# Replacements in a minibinder against Defensin-like protein 1

The target is Defensin-like protein 1 from Nicotiana paniculata.

Target sequence: KSTCKAESNTFPGLCITKPPCRKACLSEKFTDGKCSKILRRCICYKPCVFDGKMIQTGAENLAEEAETLAAALLEEEMMDN

Starting binder sequence: SSEEIETAFEIALETLEAKLRIAEKYGVDERIIRAVRKIIEMVKNQGGDDEDDIEDIYEIIRFLAKAIRKKIKSQ

Predicted complex (target, then binder):
């Protein structure tokens, strides 16, 4: 999977509103930014075009990632205790 | 699509609840347990809108996994 987003490196503190986050993301060469709802992270976005690599983040890919991660985390329940 | 996001969010939330039960079983710090439990309550009431909200849940899951491993190593 290829994703073109990252948490801002320059935004200080908790991300409450979009404009300051977007401004920070633009300075980091992204095209937009917004705050995540639960942890209030400033997340920056841009089109996925790196050396001919594609593409976009989509909801379809997210569901598959969630199932893969859930399976991996459930395996930890098999640890000897 | 919004249906796929909703599905992924429900899976992530279920995973977090399962991991919290494991964290409680291994005796992870009660302050962490209470904080995560409050987050789960908030999330159940508000829901999640997009991929970033789902990723927030997975960051919490990763944090609990680390706390569990640390607890096991200290035993």
């Amino acid at each position: 999977k290829s994703t073109c987003k990252a948490e801002s490196n320059t935004f200080p503190g908790l991300c409450i509103t979009k404009p300051p986050c977007r401004k920070a993301c633009l300075s980091e060469k992204f095209t937009d930014g917004k705050c995540s709802k639960i942890l209030r992270r400033c997340i920056c976005y841009k089109p996925c075009v790196f050396d001919g690599k594609m593409i976009q983040t989509g909801a379809e890919n997210l569901a598959e990632e969630a199932e893969t991660l859930a399976a991996a985390l459930l395996e930890e329940e098999m640890m000897d205790n | 699509s919004s249906e796929e996001i909703e599905t992924a969010f429900e899976i992530a939330l279920e995973t977090l609840e399962a991991k919290l039960r494991i964290a409680e079983k291994y005796g992870v710090d009660e302050r962490i347990i209470r904080a995560v439990r409050k987050i789960i309550e908030m999330v159940k009431n508000q829901g999640g809108d997009d991929e970033d909200d789902i990723e927030d849940i997975y960051e919490i899951i990763r944090f609990l996994a680390k706390a569990i491993r640390k607890k096991i190593k200290s035993q």

Every structure and every verdict on binding here comes from a computed prediction, not a measurement.

## Round 1: D53→Y

D53 sits in helix 3 of the binder, and its contacts are unknown because the starting design has no reliable placement on the target. Introduced into this binder, D53→Y is a predicted setback for binding. The tyrosine variant cannot be placed reliably either, so there is no structural explanation. The starting design remains the running best.

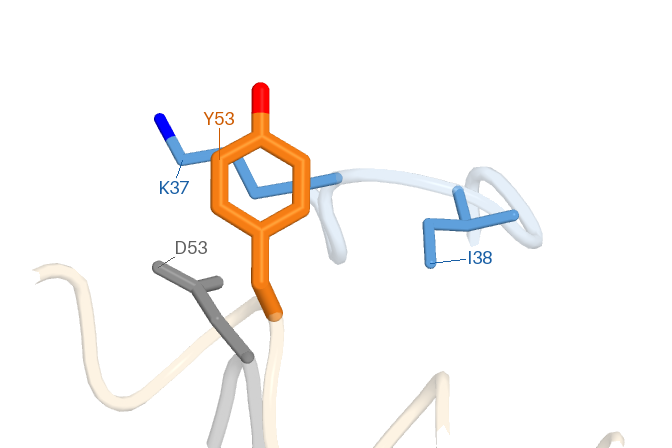
D53→Y near target K37 and I38, with the old binder laid onto the new pose, the old side chain in gray, the new one in orange and target residues in blue. The close-ups each come from a single predicted structure, whose polar contacts are dashed; the description keeps to bonds found in a majority of the models.

## Round 2: E55→Y and Y58→G

Both replacements fall in binder helix 3, at positions with no known partners. Here the pair lowers predicted binding, and the pose stays uncertain. Glycine tends to destabilize helices, which may contribute, but its effect cannot be separated from that of losing the glutamate.

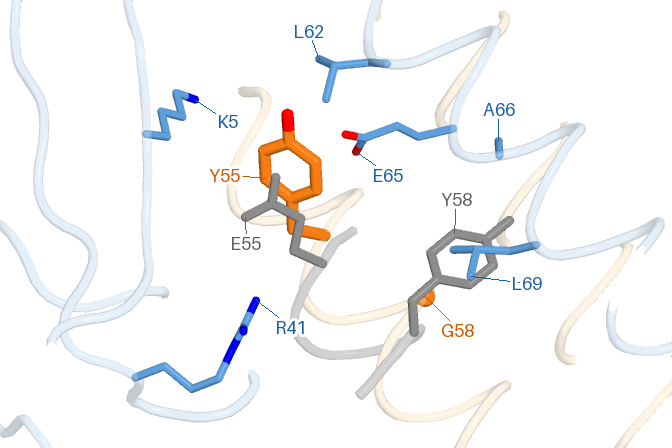
E55→Y and Y58→G, with target K5, R41, L62, E65, A66 and L69.

## Round 3: A8→I and D52→Q

This round enlarges A8 in binder helix 1 and removes the charge of D52 in helix 3, neither of which has assignable contacts. The variant is one to drop, as it is predicted to bind the target worse. It still lacks a trustworthy pose, so the cause is unclear.

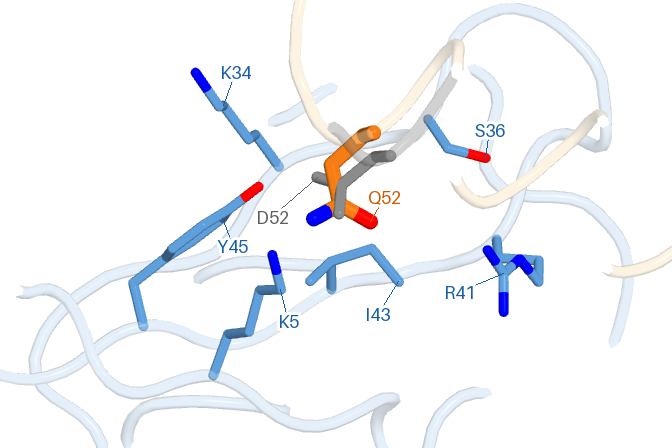
D52→Q, with target K5, K34, S36, R41, I43 and Y45.

## Round 4: R69→H

R69 lies late in binder helix 3, again without known partners. The R69→H variant is expected to leave this binder less able to bind the target. Histidine is shorter and mostly uncharged, but no dependable complex emerges to show why that would matter.

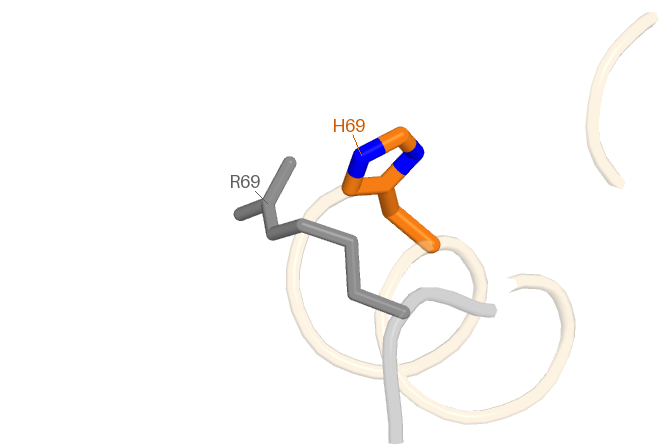
R69→H, with the old binder overlaid on the new pose and no target residue close enough to draw.

## Round 5: E59→I

E59 is an acidic residue in helix 3 of the starting design, with undetermined contacts. Introduced into this binder, E59→I is a large improvement for predicted binding.

The binder now takes up a defined pose, with I59 resting against target L39 and R41. Isoleucine probably gives the leucine and the hydrocarbon stretch of the arginine a better nonpolar surface than glutamate does, even though arginine might seem to call for an acid. E59→I is carried forward as the running best.

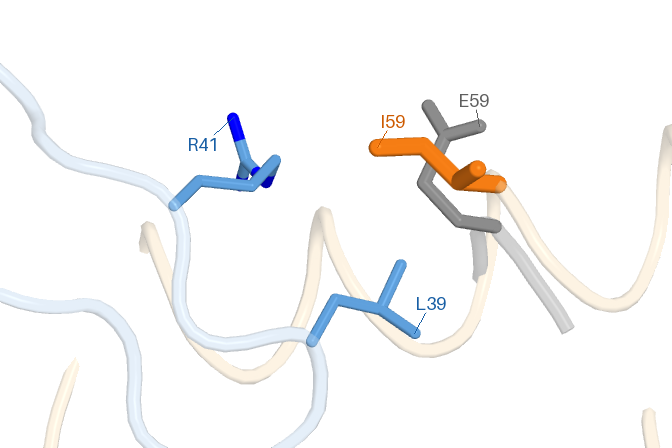
E59→I, with target L39 and R41.

## Round 6: G47→D

G47, in a binder loop, only grazes target K37. Here G47→D keeps predicted binding about steady, and it is not retained.

The aspartate also only grazes the lysine. As the pose shifts, binder D53 forms a salt bridge with target K37, and binder Q46 and M42 meet target K37 and I38, respectively. Binder F9 loses its contact with target I38, so the gains and the loss may cancel.

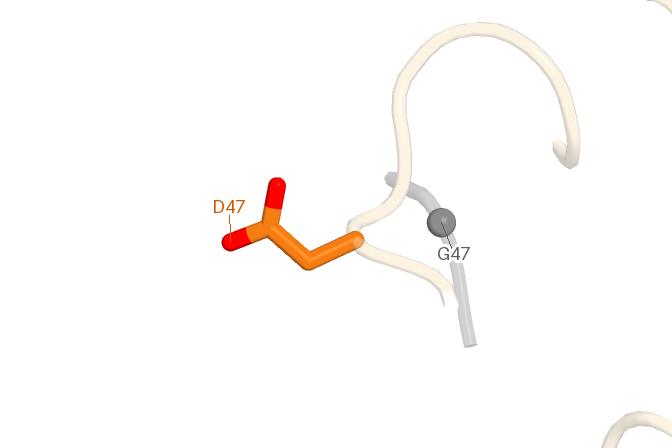
G47→D, with the old binder overlaid on the new pose and no target residue within drawing range.

## Round 7: K25→Y and I59→Q

K25 in binder helix 1 has no consistent target contact, while binder I59 lies against target L39 and R41. The double variant is dropped, since it is modelled to bind the target worse.

Q59 reaches the same two residues. The pose shifts, bringing binder I32 against target A72, and target E75 both pairs with binder R31 and nears the like-charged binder D29. Polar glutamine plausibly suits the leucine less well than isoleucine does, in line with round 5, though K25→Y may share the responsibility.

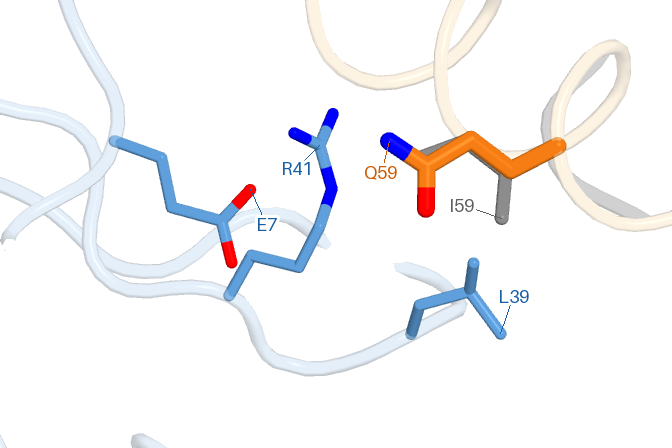
I59→Q, with target E7, L39 and R41 and the old binder overlaid on the new pose.

## Round 8: E51→Y

E51 in binder helix 3 leans on target L62. The E51→Y variant is expected to leave this binder about as able to bind the target as before.

Tyrosine keeps that contact. In a shifted pose, binder T15 reaches target L69 and binder K19 and I22 engage target E76, while binder F9 leaves target I38. The ring apparently offers no net advantage, and the running best stands.

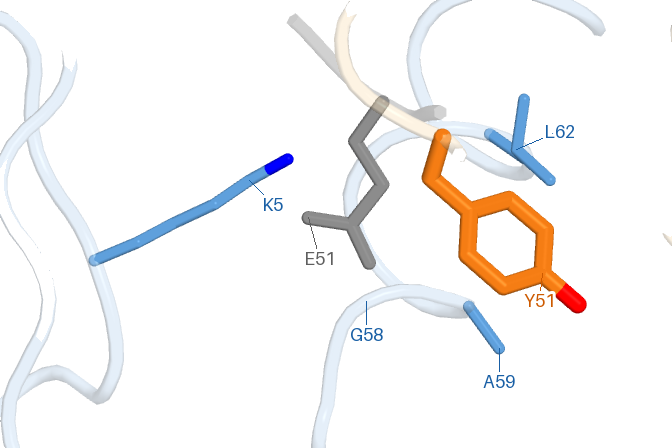
E51→Y, with target K5, G58, A59 and L62.

## Round 9: E30→P and I60→V

E30 in binder helix 2 makes no lasting contact, and I60 in helix 3 touches target L39. Introduced together, the replacements are a neutral change for predicted binding and are not kept.

P30 stays off the interface, and V60 still reaches the leucine, suggesting that a slightly smaller nonpolar side chain is tolerated. The pose shifts, with binder E4, A8 and M42 meeting target A59, L62 and I38, respectively.

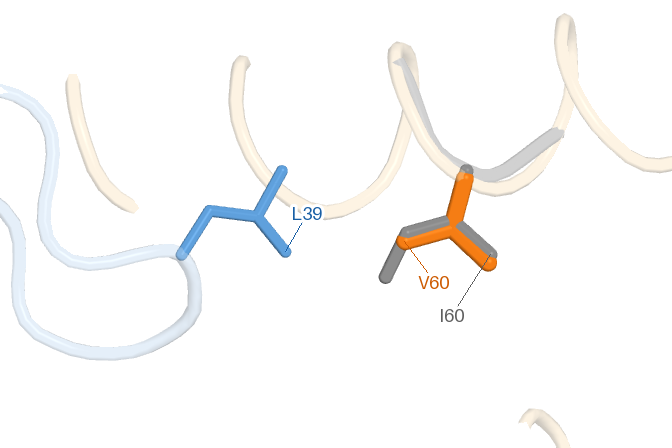
I60→V, with target L39 and the old binder overlaid on the new pose.

## Round 10: E4→T and D56→V

E4 in binder helix 1 sits near the like-charged target E60. D56 in helix 3 hydrogen-bonds to target S36 and the backbone of I38 and L39, nestles against those last two, and forms a salt bridge with target R41. Here the pair lowers predicted binding sharply.

The binder no longer has a reliable pose. Valine can make none of the aspartate's polar bonds, so D56→V is the likelier cause, although this round does not isolate it.

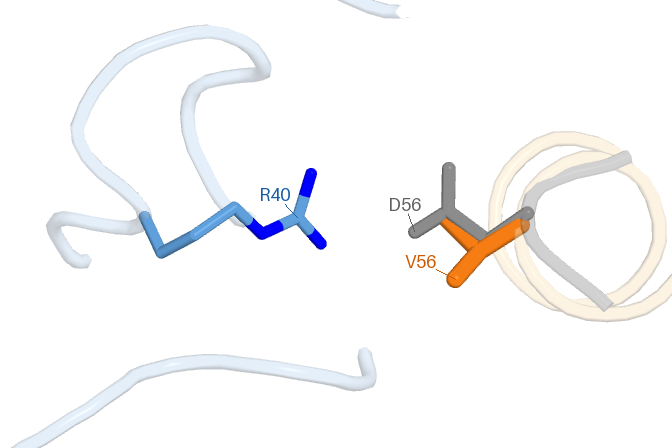
D56→V, with target R40 and the old binder overlaid on the new pose.

## Round 11: D56→L

Binder D56, with its bonds to target S36, I38, L39 and R41, is now replaced alone. The D56→L variant is one to discard: it is predicted to bind the target far worse.

The defined pose is again lost. Although target I38 and L39 have greasy side chains, their backbone seems to need a hydrogen-bond acceptor here. Aspartate supplies one while also pairing with the arginine, and neither leucine nor valine can. The running best keeps D56.

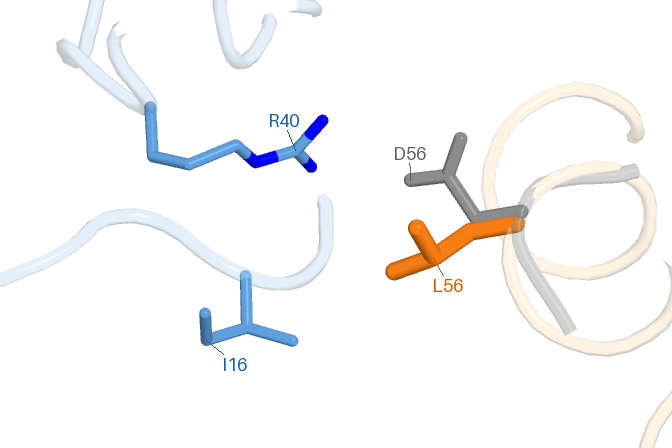
D56→L, with target I16 and R40 and the old binder overlaid on the new pose.

## Round 12: T15→V

T15 in binder helix 1 brushes target A70. The T15→V variant is predicted to leave this binder just about as able to bind the target, and it is set aside.

V15 settles against target L73, binder K19 engages target L73 and E76, and binder Y26 hydrogen-bonds to target D80. However, binder F9 loses target I38, and binder D49 loses its salt bridge to target K37. Gains along the target's C-terminal stretch seem to be offset by losses at its loop.

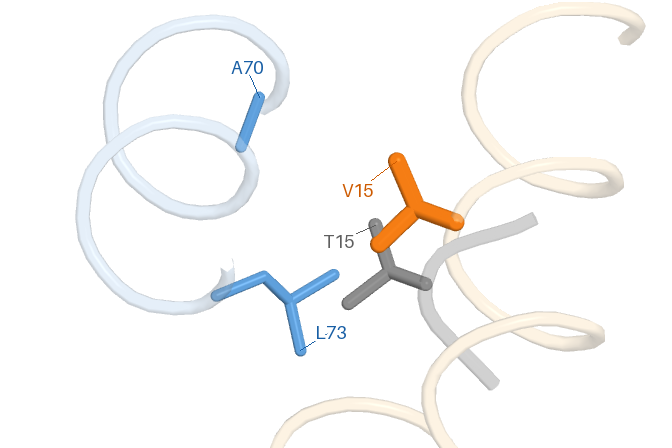
T15→V, with target A70 and L73.

## Round 13: V43→A

V43 in binder helix 2 presses against target I38. Introduced into this binder, V43→A is a predicted improvement for binding.

Alanine hardly reaches the isoleucine, but the pose shifts and binder Q46 gains a backbone hydrogen bond to target K37. The smaller side chain may give the target loop room to seat better. V43→A joins E59→I in the running best.

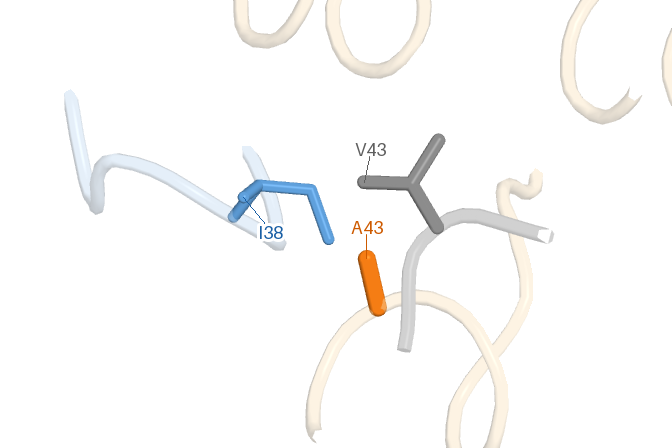
V43→A, with target I38.

## Round 14: I72→K

I72, near the end of binder helix 3, has no regular partner on the target. Here I72→K leaves computed binding roughly level, and it is not carried forward.

The lysine hydrogen-bonds to the backbone of target E77, and the shifted pose brings binder E4 onto target A59 and E60. These contacts outside the main site appear to add little.

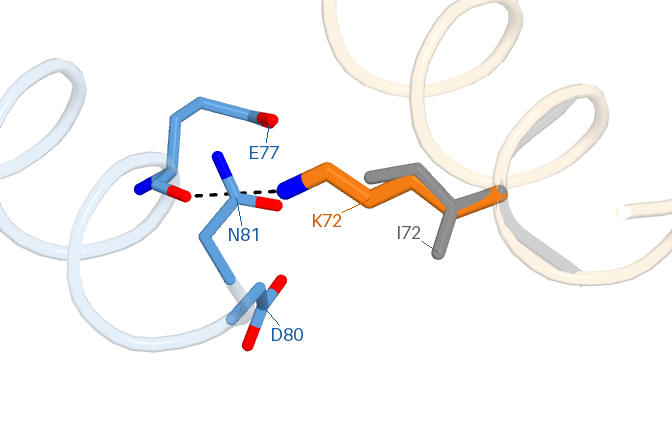
I72→K, with target E77, D80 and N81 and the old binder overlaid on the new pose.

## Round 15: Y26→E

Y26 in binder helix 1 makes no persistent target contact in the running best. The Y26→E variant is dropped, being predicted to bind the target worse.

The glutamate finds no steady partner either. The pose shifts, and binder E4 meets target A59 and the backbone of E60 while approaching that residue's negative charge. Repulsion from the target's acidic C-terminal stretch is possible, but the contacts do not clearly explain the loss.

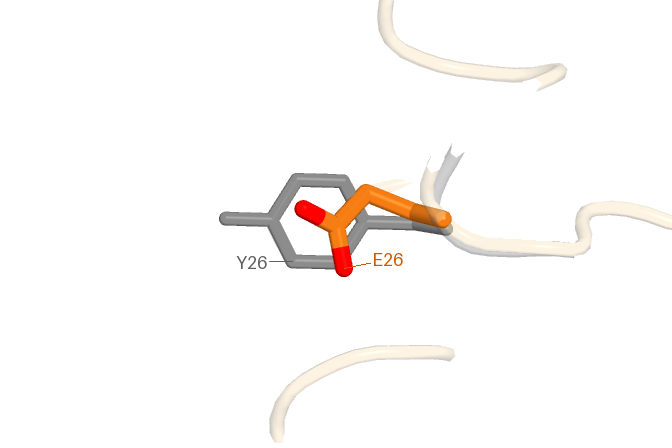
Y26→E, with the old binder overlaid on the new pose and no target residue near enough to show.

## Round 16: D52→N and K66→R

D52 in binder helix 3 forms salt bridges with target K5 and K34, a hydrogen bond with Y45 and a backbone hydrogen bond with R41, and it rests on target I43. K66, further along the same helix, has no stable contact. The double variant is expected to leave this binder slightly better able to bind the target.

In a shifted pose, N52 gives up both salt bridges, hydrogen-bonds to target K5 and retains the other contacts. R66 stays off the interface. Position 52 thus seems not to require a charge, but the small gain cannot be credited to either replacement alone. Both are carried forward.

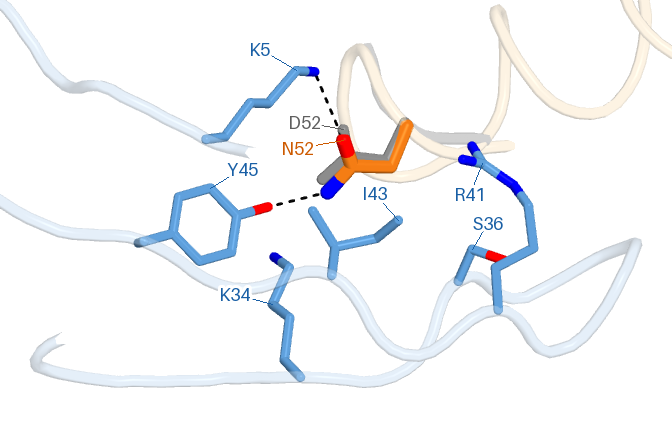
D52→N, with target K5, K34, S36, R41, I43 and Y45.

## The design with V43→A, D52→N, E59→I and K66→R

This design is the best overall. It is predicted to bind far better than the start, with moderate confidence in the modelled interface.

Final binder sequence: SSEEIETAFEIALETLEAKLRIAEKYGVDERIIRAVRKIIEMAKNQGGDDENDIEDIYIIIRFLARAIRKKIKSQ

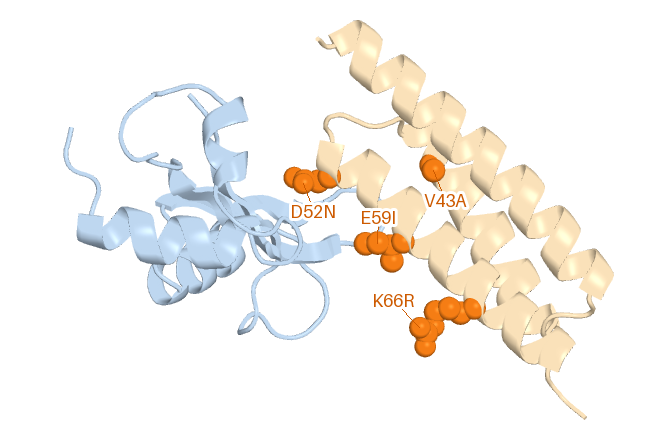
The whole final complex, with the target in pale blue, the binder in pale orange and the side chains that differ from the start as orange spheres.

## What this target wants from a binder

The predictions favor a helix laid against the target's K37–L39 loop and the neighboring strands. Binder position 56 appears to anchor it and favors aspartate, which bonds to the loop backbone and to target S36 and R41. Nonpolar side chains surround this anchor: binder F9 and I57 cover target I38, while binder I59 and I60 cover target L39. Isoleucine at 59 gives the largest predicted gain, and alanine is preferred to valine at 43.

Polar residues complete the modelled site. Binder Q46, G47, D49 and D53 hold target K37, binder D50 pairs with target K34, and binder E55 pairs with target K5 and R41. Position 52 accommodates a short hydrogen-bonding side chain, either asparagine or aspartate, facing target K5 and Y45.

The predictions argue against a hydrophobic residue at binder position 56, glutamate at 26 or 59, and possibly glutamine at 59. Extra contacts with the target's C-terminal stretch bring no predicted net gain in the variants that make them.